# Side-chain edits in a minibinder against a bdelloid HMG box protein

A lone tryptophan, with a pair of phenylalanines nearby, marked the binding site on this target, an HMG box domain-containing protein from Bdelloidea. Beyond these aromatic rings lay a patch of small nonpolar side chains, and arginines and lysines lined the edges. The binder was a helical miniprotein of 82 residues. All structures and effects on binding described here were computed, and none was tested by experiment.

Target sequence: MPFVNKQKMPRVSKSPKDPNAPKRPLSTFFLFSQDERPKIKKDNPALSVADIAKLIGERWRSIGEDKKRHYEEKARQEKERYDREVAAYKQQGGGK

Starting binder sequence: SAAMELEKVRQGFIEEKNIAIKLFKKTGSLEFKKLINDYNILISAIKDFVGMGRPIEDVAEIQQIFLSEASAELMRVIKRNQ

Co-folded model of the target and the binder:
Amino acid sequence: MPFVNKQKMPRVSKSPKDPNAPKRPLSTFFLFSQDERPKIKKDNPALSVADIAKLIGERWRSIGEDKKRHYEEKARQEKERYDREVAAYKQQGGGK
Amino acid sequence: SAAMELEKVRQGFIEEKNIAIKLFKKTGSLEFKKLINDYNILISAIKDFVGMGRPIEDVAEIQQIFLSEASAELMRVIKRNQ
């Protein structure tokens, strides 16, 4: 099965845009999902991808306040990173 | 657009579900029947994530990852039933 390579949490959004353009900031939900998926798979190796998707939704809806703040802070850092990269990119004449 | 990307992912689930349906009819293997149910769940999850107010771009990205993993499982089941 030669399909195995594609790993992981690749960015699946494909734009024919400049590959040097800054990548959009990840949201709290995406960051949460990115962390939770491998944990669920490790703890429950027999779960199907559908079961994992359901469980991610359930855990997100019941997310504790400490975890919520954690991902809100990470999302804020993503926004700051994105803003810095956009500013630098525009300084180089990018953004077309 | 993000909406177009999400629709492409939704159609990907439907196409793979249809493959599983054909292989269930051909082989009788309950592994394909389970996959059909799984694809229905994944299609429903798109609505659930959008209903939680998640940006469509993020839902499309996450669901593309799930589609890739579901494709891999479908291929494994096909191999097991050859």

In the starting model, D38, I41 and L42 of the binder's second helix gathered around target A50, while binder F49, M52 and the loop residue R54 met the aromatic region at target F29 and W60. The third helix laid I62 and F66 against nonpolar surface and paired its acidic side chains with target R24, R37 and K41.

Each mutant was compared with the reference, meaning the best design up to that point, which was initially the starting binder.

## M52N/E61I

The M52N/E61I mutant was predicted to bind far more weakly and was set aside. In the reference, M52 on helix 2 rested against target F29, W60 and R61, and E61 on helix 3 formed a salt bridge with target R24. The mutant could not be placed reliably on the target. Short, polar asparagine is a poor substitute for methionine against aromatic rings, and isoleucine cannot pair with a charge, so either edit could have contributed.

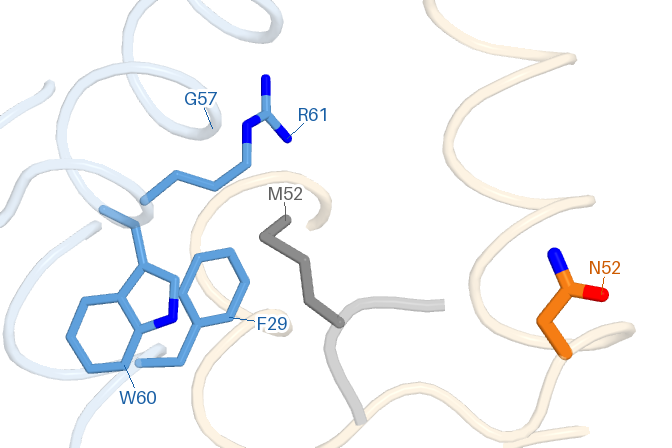
M52N laid onto the reference pose, with the old side chain in gray, the new one in orange and target F29, G57, W60 and R61 in blue. Here and below, any dashes link polar atoms that lie close in one sampled model; the text counts only contacts that most of the models share.

## L42V/F66Y

Combining L42V with F66Y was predicted to be severely damaging. L42 on helix 2 had covered target V49 and A50, and F66 on helix 3 had covered target V49 and A53. No dependable arrangement emerged for the mutant. Valine shortens the reach of one side chain and tyrosine adds a hydroxyl to the other, so both edits altered the same nonpolar patch, and this pair alone could not separate their effects.

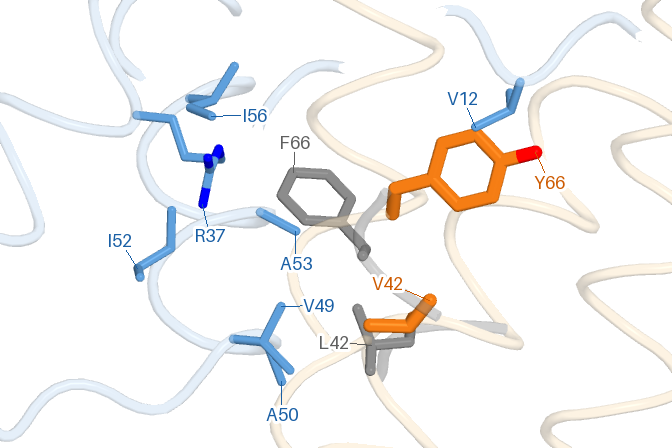
L42V/F66Y laid onto the reference pose beside target V49, A50, A53 and I56.

## L42A/A70P

Much weaker binding was predicted for L42A/A70P, and the reference stood. Alanine removed most of the side chain that had met target V49 and A50. A70 had only grazed target V49, but proline lacks the backbone amide hydrogen that a helix relies on and may have distorted helix 3. With the mutant's position uncertain, both explanations remained plausible.

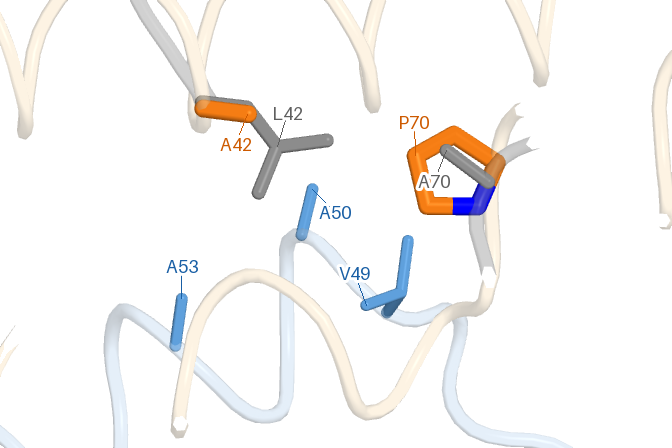
L42A/A70P overlaid on the reference pose near target V49, A50 and A53.

## E61Y

E61Y was predicted to be tolerated, with no gain that would carry it forward. The binder's glutamate had paired with target R24, whereas the tyrosine leaned against target F30. Aromatic packing may have compensated for the lost salt bridge, or that bridge may have mattered little because binder E57 and D58 also engaged the same arginine.

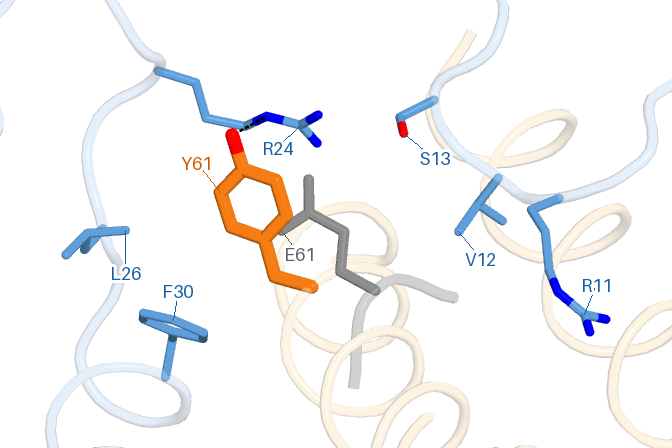
E61Y with target R24, L26 and F30.

## E61D/F66L

Predicted binding was essentially unchanged by E61D/F66L, and neither edit was kept. The shorter aspartate preserved the salt bridge to target R24 and also touched target F30. Leucine at binder position 66 held on to target V49 but no longer reached A53. In this pairing at least, a nonpolar side chain without a ring appeared sufficient there.

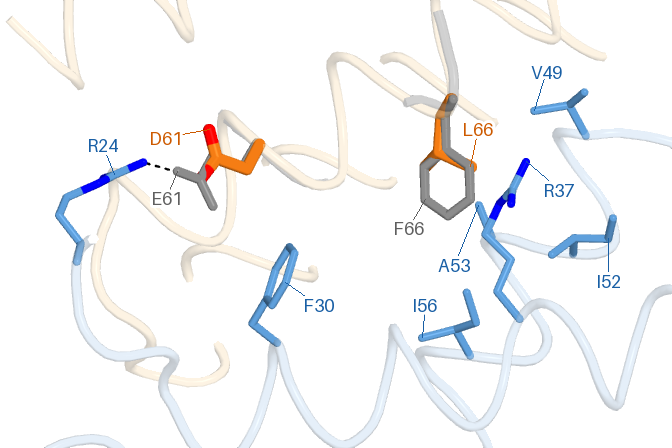
E61D/F66L with target R24, F30, V49 and A53.

## D58G

The D58G mutant was predicted to bind about as tightly as the reference, which stayed in place. D58 on helix 3 had made a salt bridge with target R24 and a hydrogen bond with S27, while glycine merely brushed target S27 and F30. The binder shifted, bringing its F49, V59 and E61 against target G57, F29 and F30, respectively, and drawing its R54 away from F29. The new packing may have offset the lost polar contacts.

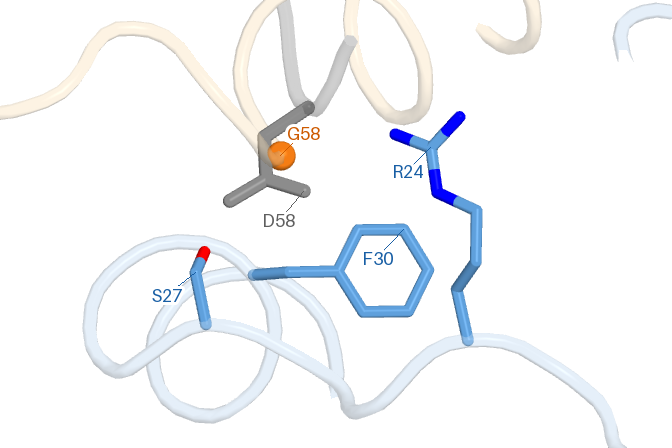
D58G with target R24, S27 and F30.

## D58N/A60F

Together, D58N and A60F were predicted to be highly damaging. Asparagine removed the charge that had paired with target R24, and phenylalanine added bulk at a helix 3 position with no stable target contact. The mutant gave no trustworthy model of the complex. Since glycine had been tolerated at position 58, charge loss alone was an unconvincing explanation, and the contacts left the cause unresolved.

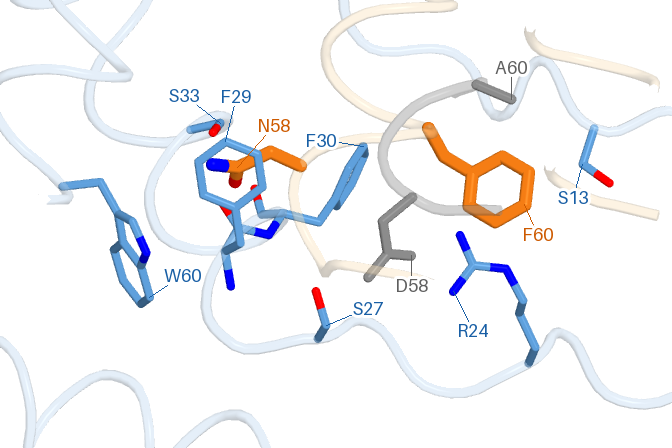
D58N/A60F laid onto the reference pose near target R24, S27, F29 and F30.

## A72I/M75I

With A72I/M75I, the design was predicted to bind more weakly, so both edits were dropped. Neither helix 3 position had touched the target consistently, yet the mutant's placement became uncertain. The contacts did not explain this. Isoleucine branches close to the backbone and could have disturbed the binder's own helical packing.

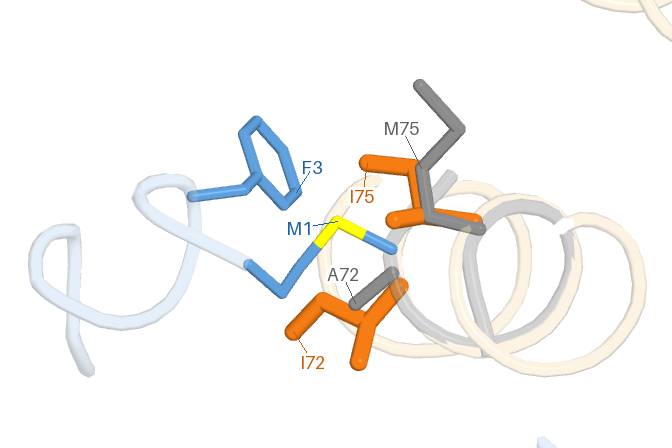
A72I/M75I overlaid on the reference pose, with target M1 and F3.

## F66Y

On its own, F66Y was predicted to be tolerated, though it was not adopted. Tyrosine covered target V49 and A53 as phenylalanine had. The binder moved so that its D38 gained a hydrogen bond to target S48 but also approached the like charge of target D51. This result suggested that the damage in L42V/F66Y came from the valine, or from the combination.

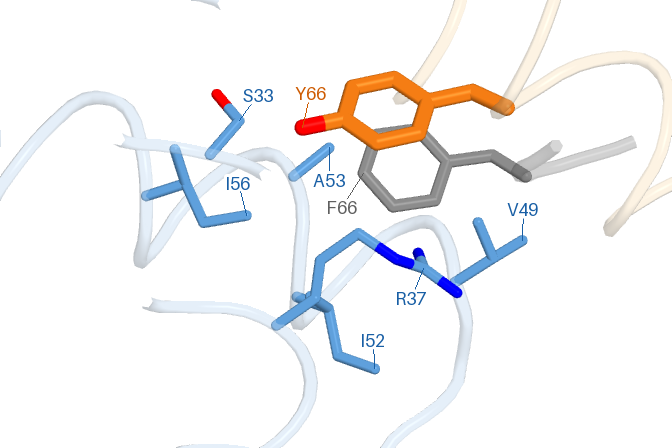
F66Y with target R37, V49, A53 and I56.

## L42M

The single edit L42M was predicted to weaken binding and was discarded. Leucine had sat against target V49 and A50, and with methionine the complex could not be modeled with confidence. Methionine is also nonpolar, but it is unbranched and more flexible. Alongside the mutants carrying valine and alanine here, this implied that the patch suited leucine's particular length and shape.

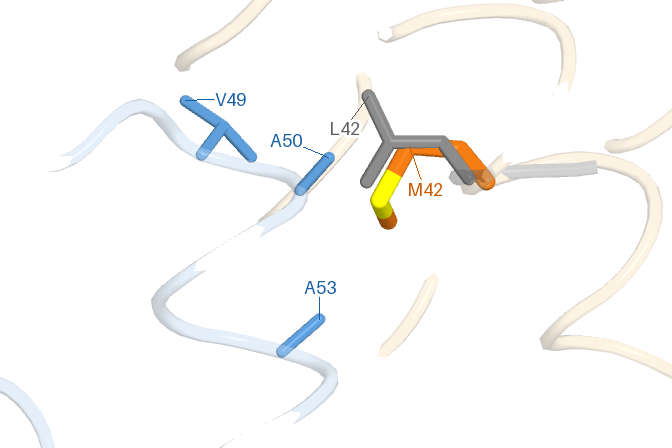
L42M with target V49, A50 and A53.

## D58N/E69W

A large loss of binding was predicted for D58N/E69W. In the reference, D58 engaged target R24 and S27, while E69, farther along helix 3, formed salt bridges with target R37 and K41 and touched V49. The mutant had no well-defined position on the target. Removing negative charge opposite both basic regions may have been costly, as may the bulk of tryptophan, but the pair did not isolate either edit.

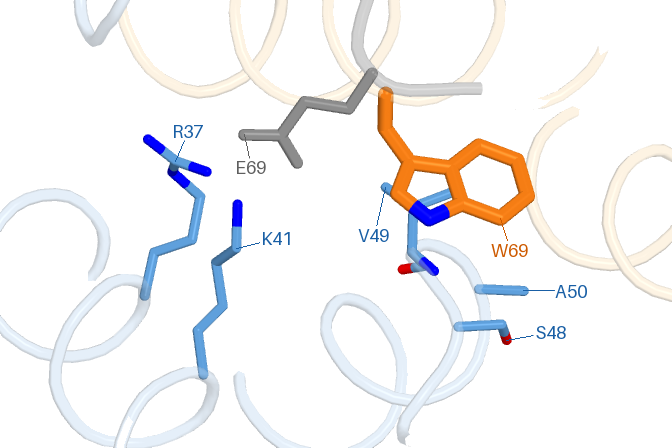
E69W laid onto the reference pose beside target R37, K41 and V49.

## E69Y

E69Y alone was predicted to be severely damaging, leaving the reference as it was. No reliable complex was obtained, but neutral tyrosine could not have reproduced glutamate's salt bridges with target R37 and K41. Both aromatic replacements at this position were consistent with a need for negative charge, although a lack of room for a large ring would have fitted too.

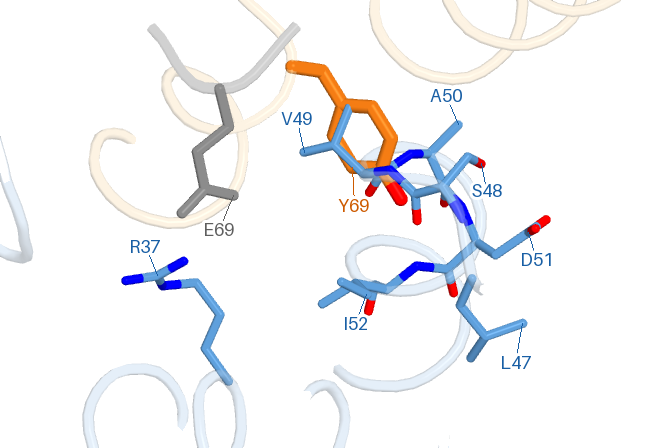
E69Y overlaid on the reference pose near target R37, S48 and V49.

## A60Y

The A60Y mutant was predicted to bind more tightly and became the reference. Neither alanine nor tyrosine at this helix 3 position made lasting contact with the target. The binder nevertheless settled differently, with its D58 gaining a hydrogen bond to the backbone of target S27 and its I62 leaving target F29. The benefit was presumably indirect, and the contacts offered no clear mechanism. It also cast doubt on bulk at position 60 as the sole problem in D58N/A60F.

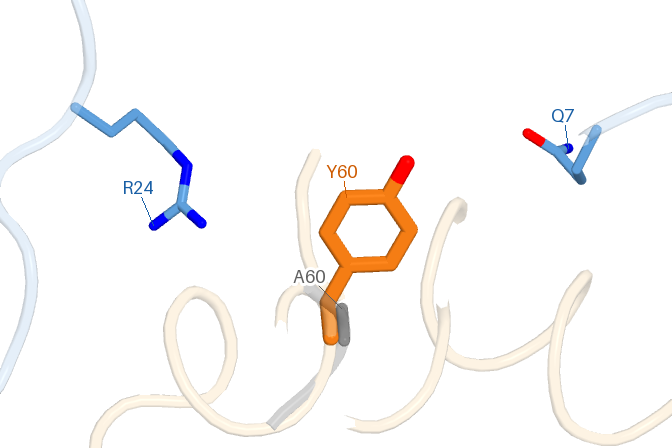
A60Y with target Q7 and R24, the earlier binder laid onto the new pose.

## A45V/E61R

Added to the design carrying A60Y, A45V/E61R was predicted to be advantageous, and both edits were carried forward. A45 on helix 2 had made no regular contact, whereas valine reached target A53 and K54. At binder position 61, glutamate had by then been touching target F30 as well as pairing with R24, and arginine kept only the F30 contact.

As the binder shifted, its D48 gained a salt bridge with the target's R61, its E57 exchanged a backbone hydrogen bond to target R24 for a salt bridge, and its E69 lost the bridge to target K41. Valine may have filled a gap while arginine's long chain maintained packing on the ring, but neither edit was tested alone.

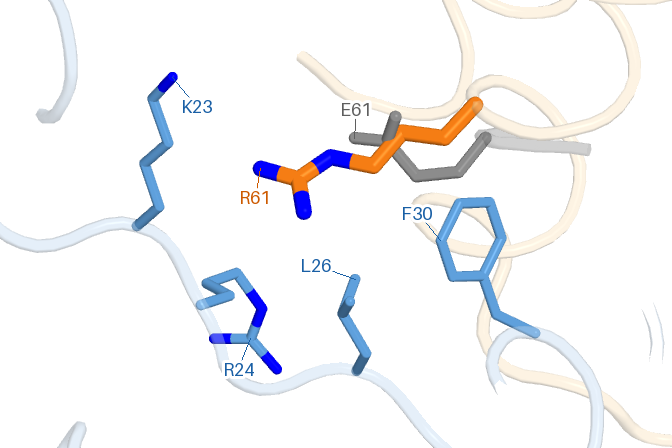
E61R with target K23, R24, L26 and F30.

## R54I/A70Q

Tighter binding was predicted for R54I/A70Q, which joined the retained edits in a new reference. Isoleucine in the loop lay against target F29 and W60, as arginine had, and glutamine on helix 3 only skimmed target V49, like the alanine before it. The pose changed, separating binder M52 from target F29 and W60 and breaking the bridge between binder D48 and target R61. A compact nonpolar residue may have suited the aromatic surface better than a charged one, though the gain could be assigned only to the pair.

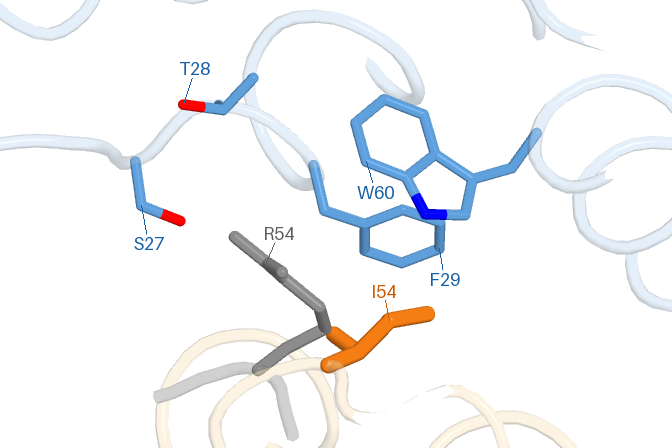
R54I with target S27, T28, F29 and W60.

## F49Y

F49Y made no appreciable difference to predicted binding and was not retained. Phenylalanine on helix 2 had contacted target F29 and G57. Tyrosine stayed against F29 and, in place of the G57 contact, formed a hydrogen bond to the backbone of target A53. A hydroxyl must give up contact with water to make such a bond, which may explain why it brought no net benefit.

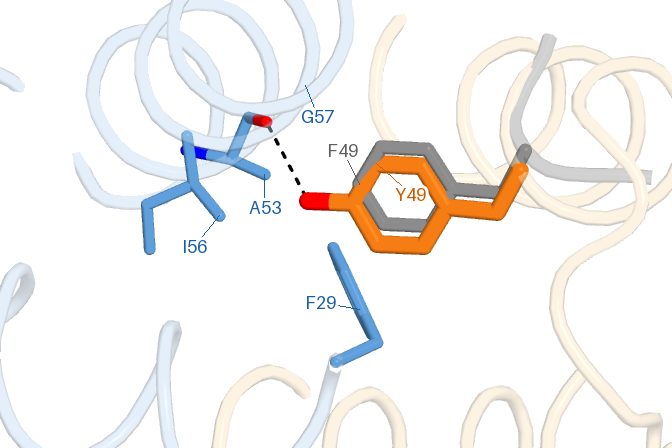
F49Y with target F29, A53, I56 and G57.

## I62L/I65V

The helix 3 edits I62L/I65V were predicted to be tolerated, without displacing the reference. Leucine kept isoleucine's contacts with target F30 and S33 and added F29. The smaller valine at position 65 lost target F30 and only just reached R37, while binder Y60 gained a hydrogen bond to target R24. These gains and losses may have roughly canceled.

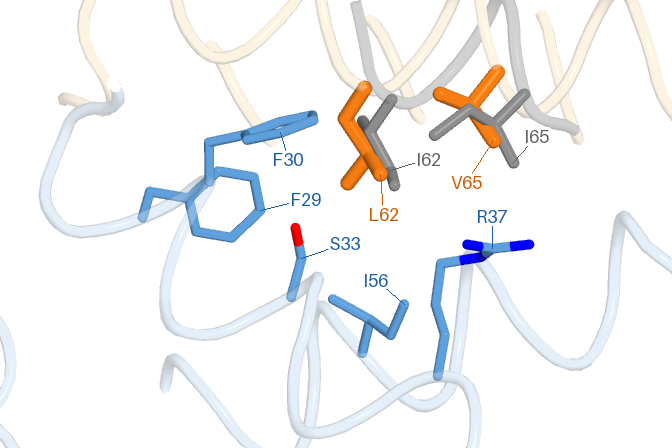
I62L/I65V with target F29, F30, S33 and R37.

## M52Q/I62M

The M52Q/I62M mutant was predicted to bind much like the reference and was not kept. Glutamine preserved methionine's contact with target R61 and added a hydrogen bond to the backbone of target G57. Methionine at position 62 reached target F29 in addition to F30 and S33, and binder D48 regained its salt bridge with target R61. The extra contacts thus brought no evident advantage. A polar residue may have been acceptable at position 52 because glutamine is longer than the asparagine tried earlier, or because this position no longer lay against the aromatic rings.

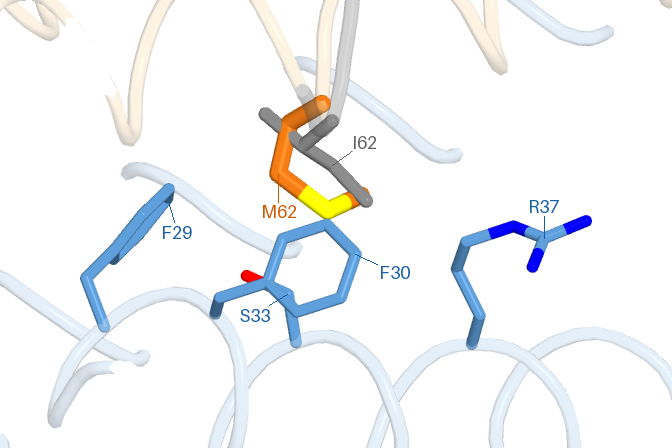
I62M with target F29, F30, S33 and R37.

## The final design

The best design of the series carried A45V/R54I/A60Y/E61R/A70Q. It was predicted to bind far more tightly than the starting binder, and its interface was modeled with confidence.

Final binder sequence: SAAMELEKVRQGFIEEKNIAIKLFKKTGSLEFKKLINDYNILISVIKDFVGMGIPIEDVYRIQQIFLSEQSAELMRVIKRNQ

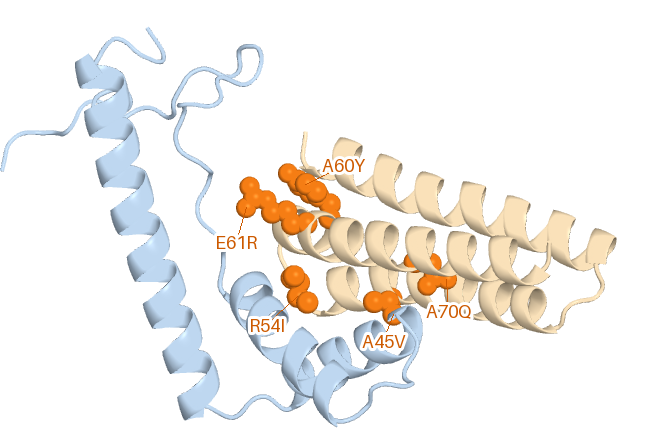
The whole final complex, with the target in pale blue, the binder in pale orange and the side chains that differ from the start as orange spheres.

## What this target wanted from a binder

The predictions favored nonpolar cover for the target's aromatic region, with binder F49 on target F29, binder I54 on target F29 and W60, and binder I62 and I65 on target F30. Related side chains were tolerated at positions 49, 62 and 65, and binder position 61 accepted acidic, aromatic and basic residues that could lie against target F30. Over target V49, A50 and A53, the favored arrangement had leucine at binder position 42, supported by I41, and a sizable, mostly nonpolar residue at 66. Valine at 45 extended this surface, although it, like isoleucine at 54, was assessed only within a pair. Tyrosine at binder position 60 was favored despite having no steady contact in the final model.

Among the polar contacts, the predictions most clearly favored glutamate at binder position 69, which paired with target R37 and K41 in the final model. Binder E57 and D58 met target R24 and S27 at the other end. The changes to avoid were replacing L42, even with methionine, and putting an aromatic ring at 69. Asparagine at 52 or 58, proline at 70, and isoleucine at 61, 72 or 75 also warranted caution, though each appeared only in double mutants predicted to bind more weakly.